Substitutions in a nanobody designed against a Paenibacillus DUF4279 protein

The target is a DUF4279 domain-containing protein from Paenibacillus.

Target sequence: MSIRGNCALCFTDSQLNHSEISRILKLTPSTVIERGQVISEALKKKSDTSKWIYKEPILQGEEVSQTLTRLLERLDHEVINNVIRKSNNSCIAIYINSEMAQIGFELSNKAINLLSKFDLRLDIHILSFGLAED

Starting nanobody, numbered sequentially: QVQLVESGGGLVQAGGSLRLSCAASGSIPRILMMGWYRQAPGKQREVVATSISEGTTRYADSVKGRFTISRDNDKNTVDLQMNNLKPEDTADYYCRAAVQLLDNPRYDYWGQGTQVTVSS

Structure prediction before any mutation:
Amino acid sequence: MSIRGNCALCFTDSQLNHSEISRILKLTPSTVIERGQVISEALKKKSDTSKWIYKEPILQGEEVSQTLTRLLERLDHEVINNVIRKSNNSCIAIYINSEMAQIGFELSNKAINLLSKFDLRLDIHILSFGLAED
Amino acid sequence: QVQLVESGGGLVQAGGSLRLSCAASGSIPRILMMGWYRQAPGKQREVVATSISEGTTRYADSVKGRFTISRDNDKNTVDLQMNNLKPEDTADYYCRAAVQLLDNPRYDYWGQGTQVTVSS
């Protein structure tokens, strides 16, 4: 039984367009969403915001801190500050899901120290499918 | 708006079988999990069976070997075949779907429920 998901760098409603963000950070985004873009036909939802998202998947057998560290190590502190200051919201998001009702993961000292170098909020999103383990 | 519609509940004698079906309305971009949950009067809702997008199925210990979950990704349906039913299986059965949209928020949908009553 394992944790699945990703760690993501997300910029919302940036003054920079998504091509500029990609060029500045030297990263190819995983997802780009424009304001007004249809994000679900079934739900009839359009995005209220623009978003630039770069994701690192949690690999099989990998701890969340390893995934988070890998994401943070791709970032240049000086370069990313230009994007952060021009965006309404900037964050590192951890998205996890698990079959289990009780979900635990660790944040290593290395991952915490790396994260502290960036002016980024950490958002954690957990979706449990509720299987009990005794 | 995603709606989950359950069917197949009813009254059955102990030892009997029922097949529950759940259909999700519309086209859903990504379903992480579909599953069946149940709630007996005065008890908390509990997981019965789950099917995640990678094909893994899980069952509560109380139903292993008797219940089988099956998922049709083309039709966005999930069925629960319930064999050798026991009075303790009496409950409202609920379908659940957990979905992920392009902007990475997650939505968690529940059906209205279908009653299963197993008589002695």

All structures and binding outcomes here are computed, not measured.

The first mutant changes Arg106 to Tyr in CDR3, where the arginine rests against target Tyr95 and Leu127. Predicted affinity climbs sharply, and this mutant becomes the parent, the best design so far. Tyr106 keeps those contacts, adds target Ile96, and hydrogen bonds to the Ile96 backbone and Asn97. A ring with a polar tip probably suits this partly hydrophobic strand surface.

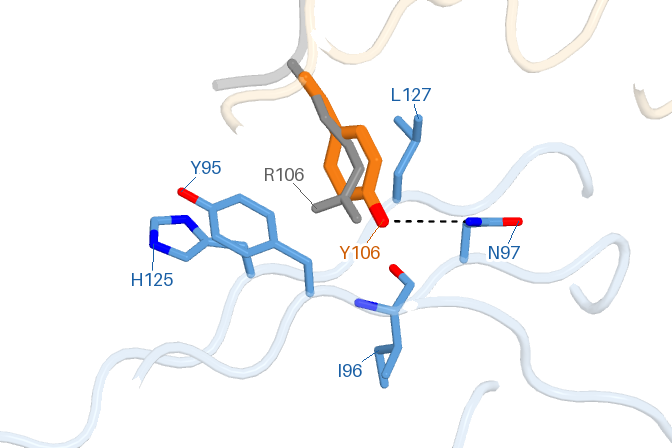
Arg106 to Tyr beside target Tyr95, Ile96, Asn97 and Leu127, with the old side chain gray, the new one orange and target residues blue. In every panel, a dashed line is a polar contact in that particular model; the text follows the consensus of the predictions, so the two can differ.

Arg96 to Ser and Leu102 to Met are combined in CDR3. Arg96 hydrogen bonds to the backbone of target Ser128 and contacts Phe129, while Leu102 lies against target Thr31 and Ile33. The mutant is expected to fall far short of the parent in binding. No reliable complex emerges. Serine is probably too short to replace the arginine, although either substitution could be responsible.

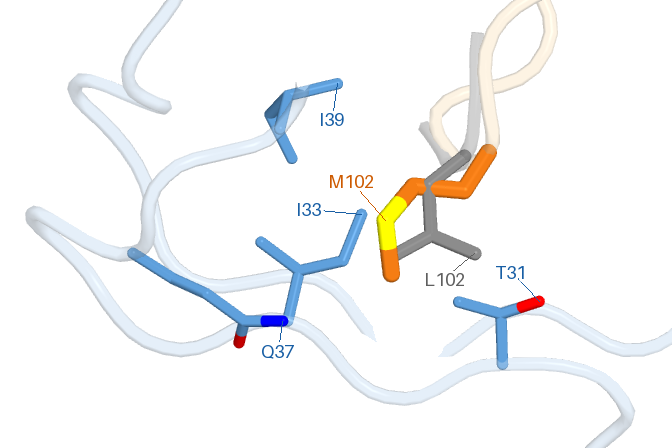
Leu102 to Met near target Thr31, Ile33 and Ile39.

Met33 to Glu alters a CDR1 residue lying against target Phe129, and Gln100 to Ile alters a CDR3 residue grazing target Asn6 and Tyr95. Swapping in both is predicted to leave a much weaker binder. Its placement is uncertain. A charge beside the phenyl ring may be costly, but the two effects cannot be separated.

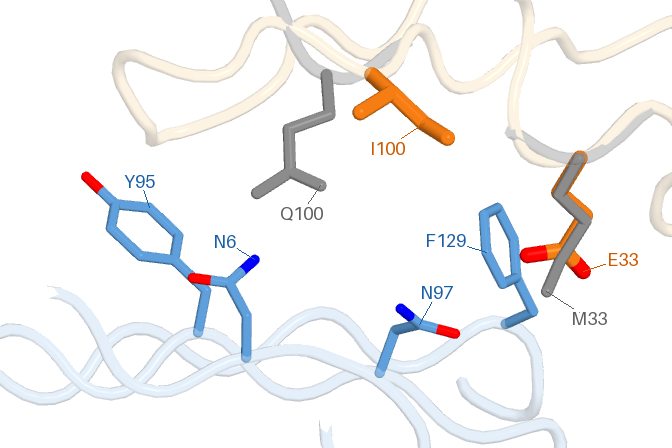
Met33 to Glu and Gln100 to Ile, overlaid on the parent's pose, with target Asn6, Tyr95 and Phe129.

Pro105 to Val and Tyr107 to Phe both fall in CDR3. The proline brushes target Tyr95, and the tyrosine contacts target Leu43 and Lys45. The predicted effect on affinity is strongly detrimental. The mutant has no dependable pose, so contacts offer no explanation.

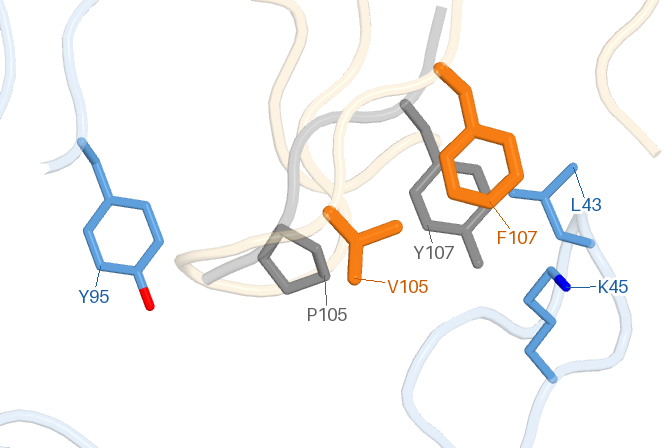
Pro105 to Val and Tyr107 to Phe with target Leu43, Lys45 and Tyr95.

Asp103 to Glu, in CDR3, accompanies Tyr106 to Ser. Asp103 touches target Ile39 and forms a salt bridge with Lys51, while Tyr106 binds along target Tyr95 to Asn97. Where these substitutions are made, modelled affinity drops steeply. Glu103 touches the same partners without the salt bridge, and Ser106 only skims target Leu127. Losing the ring and its hydrogen bonds is a likely contributor.

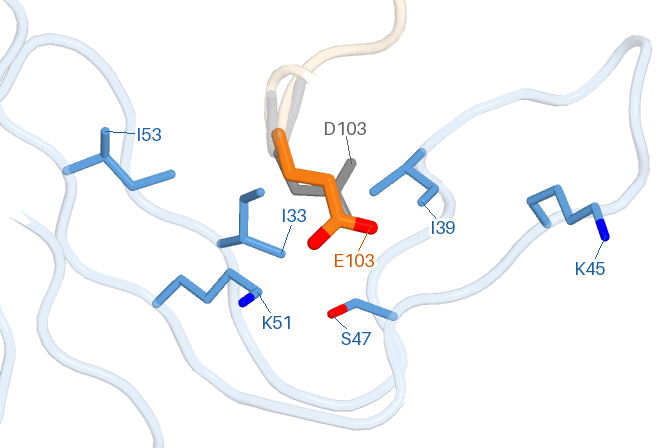
Asp103 to Glu near target Ile39 and Lys51.

Ser53 to Asp changes a CDR2 residue with no consistent target contact. The mutant is expected to bind about as well as the parent, which is retained. Asp53 approaches target Arg4, apparently too loosely for the opposite charges to matter.

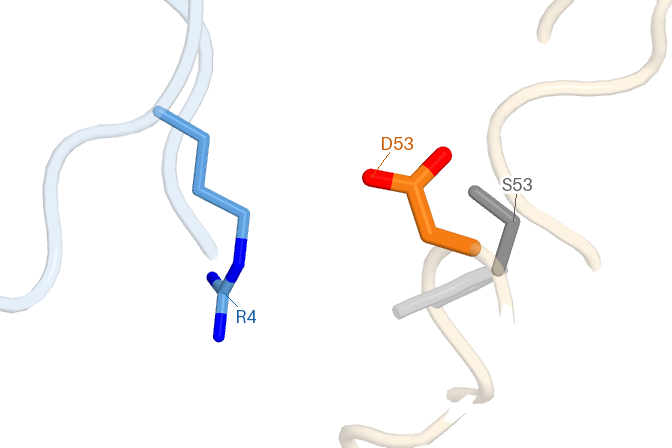
Ser53 to Asp near target Arg4.

Ser53 to Asp is next paired with Pro105 to Arg, replacing the unengaged serine and the proline that brushes target Tyr95. The pair is predicted to give a stronger binder, and both are carried forward. Neither new residue makes a firm contact, but binder Thr56, Leu101 and Asp103 gain packing against target Arg4, Ser40 and Lys51, respectively. Since Asp53 alone is neutral, Arg105 may act indirectly, by itself or with the aspartate.

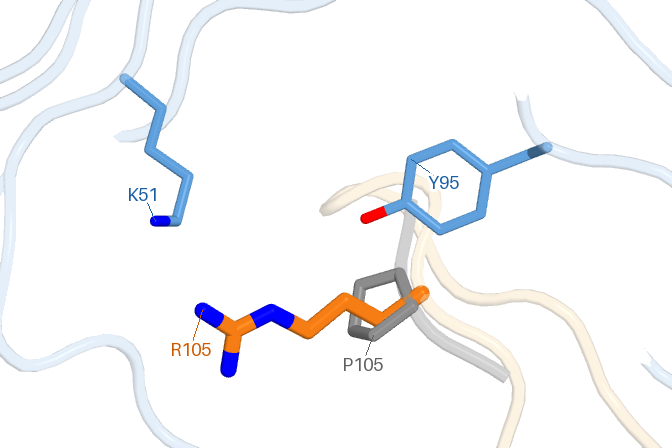
Pro105 to Arg near target Lys51 and Tyr95.

Ile52 to Leu, in CDR2, accompanies Arg105 to Lys. Ile52 contacts target Arg4, Glu99 and Phe129, and Arg105 grazes target Tyr95. The expected effect on affinity is beneficial, and this mutant becomes the parent. Leu52 keeps Glu99 and Phe129 but releases Arg4, which trades a hydrogen bond with binder Thr56 for a salt bridge with Asp53. That pairing may outweigh Lys105 lying near the like-charged target Lys51, though neither substitution is isolated.

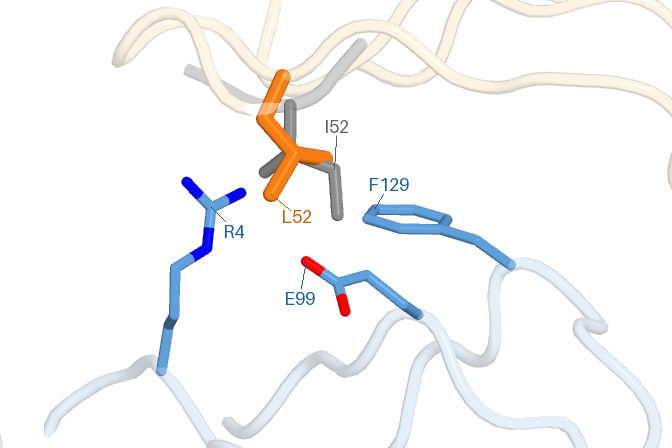
Ile52 to Leu with target Arg4, Glu99 and Phe129.

Leu32 to Asn, in CDR1, is combined with Leu52 to His. Leu32 lightly touches target Arg4, Asn97, Leu127 and Phe129, and Leu52 rests on target Glu99 and Phe129. With these substitutions, predicted affinity falls sharply. Asn32 makes no lasting contact and His52 shifts to Arg4. The Asp53 salt bridge and the Tyr106 bond to the target backbone disappear. The surface around Phe129 may prefer nonpolar partners.

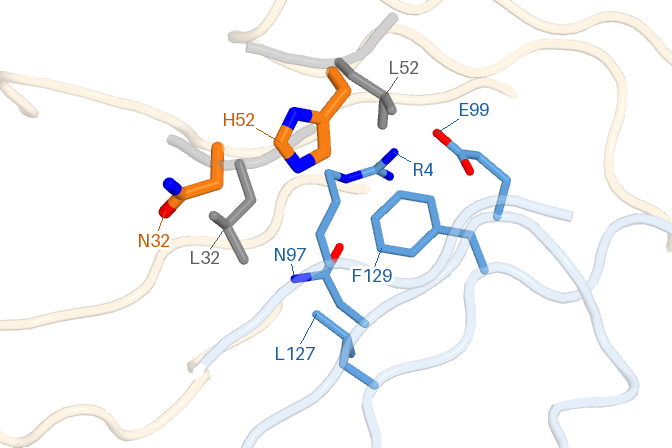
Leu32 to Asn and Leu52 to His with target Arg4, Glu99 and Phe129.

Asp103 to Asn removes a charge beside target Ile39 and Lys51, and Tyr106 to Phe removes the hydroxyl near target Ile96 and Asn97. The mutant is expected to bind less well than the parent. Asn103 keeps its packing. Phe106 keeps the ring contacts and adds target His125, but forms no hydrogen bonds. The hydroxyl probably matters, although the lost charge may too.

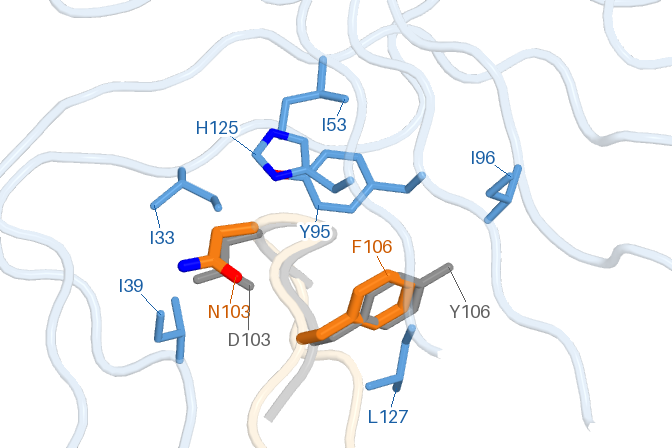
Asp103 to Asn and Tyr106 to Phe with target Ile39, Tyr95, Ile96 and Leu127.

Tyr106 to Ile is combined with Asp108 to Asn in CDR3. The tyrosine spans target Tyr95 to Asn97 and Leu127, whereas the aspartate only grazes Leu127. Swapping in both is predicted to weaken binding greatly. Asn108 sits much as before, but Ile106 retains only Leu127, suggesting that an aliphatic side chain cannot replace the tyrosine.

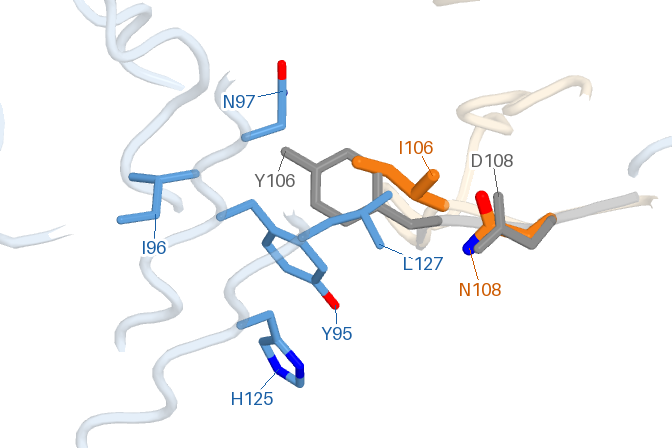
Tyr106 to Ile and Asp108 to Asn with target Tyr95, Asn97 and Leu127.

Asp108 to Ile alone replaces the residue at the edge of target Leu127. The predicted effect on affinity is detrimental. Ile108 packs against Leu127, but binder Arg96 loses its hydrogen bond to the target Ser128 backbone. The aspartate may help position that arginine.

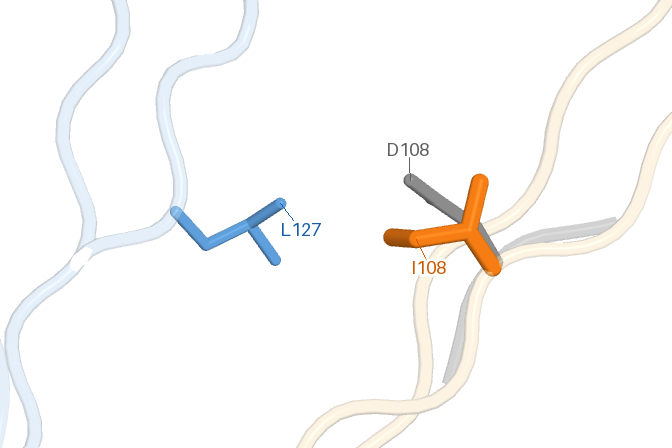
Asp108 to Ile beside target Leu127.

Asp103 to Pro changes the residue lying against target Ile39 and Lys51. Computed affinity drops markedly. No trustworthy pose is found. Proline removes the charge and constrains the backbone, and either could unsettle CDR3.

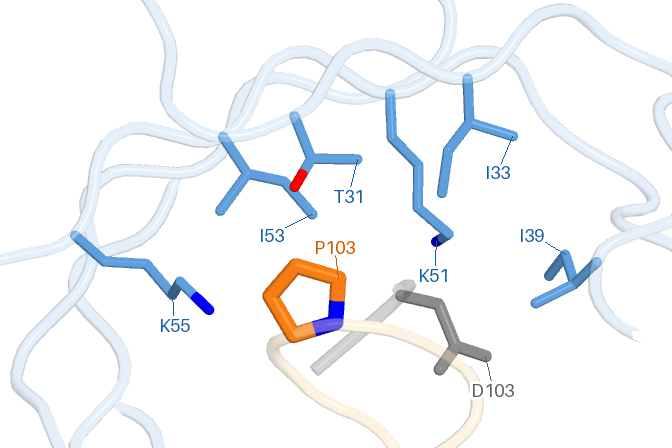
Asp103 to Pro, overlaid on the parent's pose, near target Ile33, Ile39 and Lys51.

Leu52 to Ile and Tyr106 to Arg restore two starting residues. The leucine contacts target Glu99 and Phe129, and the tyrosine binds target Tyr95 to Asn97 and Leu127. The mutant is expected to bind far less well than the parent. Ile52 regains target Arg4. Arg106 hydrogen bonds to the backbone at target Ile96 and His125, but loses the Ile96 packing and the Asn97 bond. As in the first mutant, tyrosine appears to fit better.

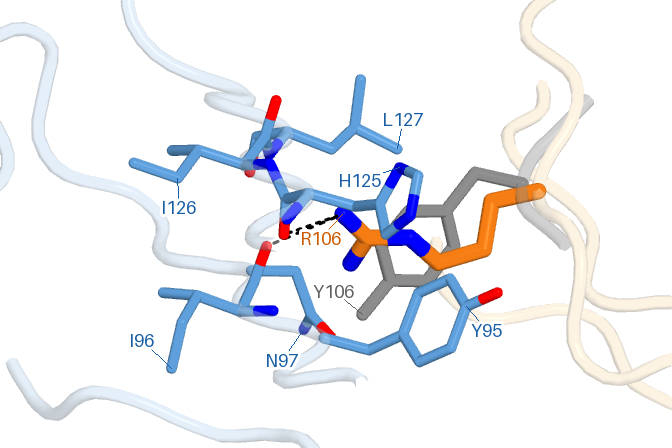
Tyr106 to Arg with target Tyr95, Ile96, Asn97 and His125.

Arg58 to Tyr, in CDR2, accompanies Tyr106 to Trp. Arg58 forms a salt bridge with target Glu99, and Tyr106 hydrogen bonds to target Ile96 and Asn97. These substitutions are predicted to leave a much weaker binder. Tyr58 hydrogen bonds to target Ser2 and Arg4, and Trp106 packs more broadly, reaching target His125 and Ile126. However, the salt bridges of Arg58 and Asp53 vanish along with the Tyr106 hydrogen bonds, and extra packing apparently does not compensate.

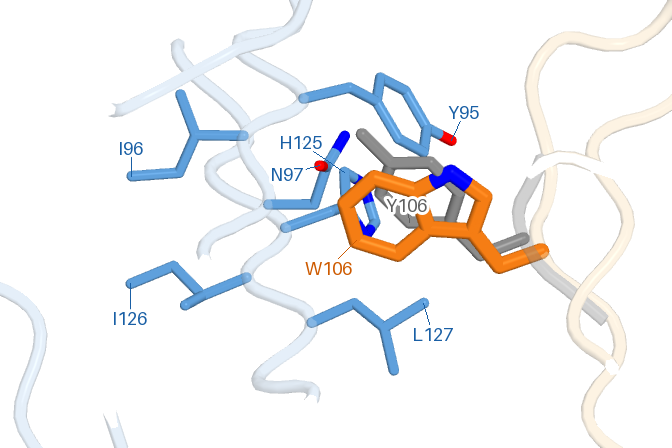
Tyr106 to Trp with target Tyr95 to Asn97 and His125 to Leu127.

The best design overall carries Ile52 to Leu, Ser53 to Asp, Pro105 to Lys and Arg106 to Tyr. Its interface is confidently modelled, and it is predicted to bind far better than the starting nanobody.

Final sequence: QVQLVESGGGLVQAGGSLRLSCAASGSIPRILMMGWYRQAPGKQREVVATSLDEGTTRYADSVKGRFTISRDNDKNTVDLQMNNLKPEDTADYYCRAAVQLLDNKYYDYWGQGTQVTVSS

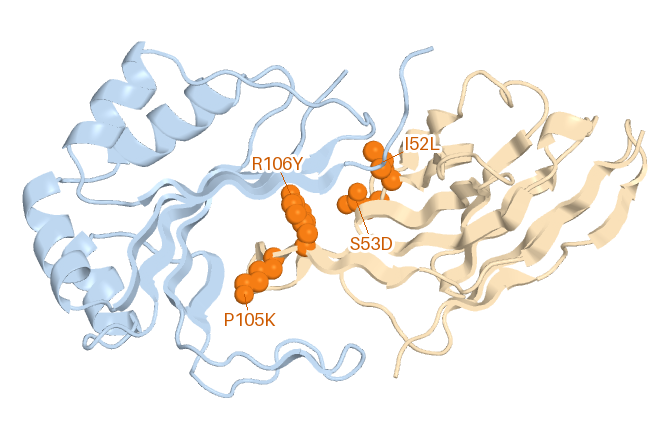
The final complex, with the target pale blue, the binder pale orange and side chains that differ from the start as orange spheres.

Against this target, the predictions most clearly favor tyrosine at binder position 106, with its ring on target Tyr95, Ile96 and Leu127 and hydrogen bonds to Ile96 and Asn97. Less directly, they favor nonpolar binder residues at 33 and 52 around target Phe129, and complementary charges, with Asp53 facing target Arg4 and Arg58 facing target Glu99. They also support keeping binder Arg96 for the target Ser128 backbone, Asp108 as its possible support, Asp103 beside target Lys51 and Tyr107 against target Lys45. Basic residues at 105 accompany predicted gains, for unclear reasons. The predictions argue against proline at 103, polar replacements near target Phe129, and trading hydrogen bonds or salt bridges for more packing.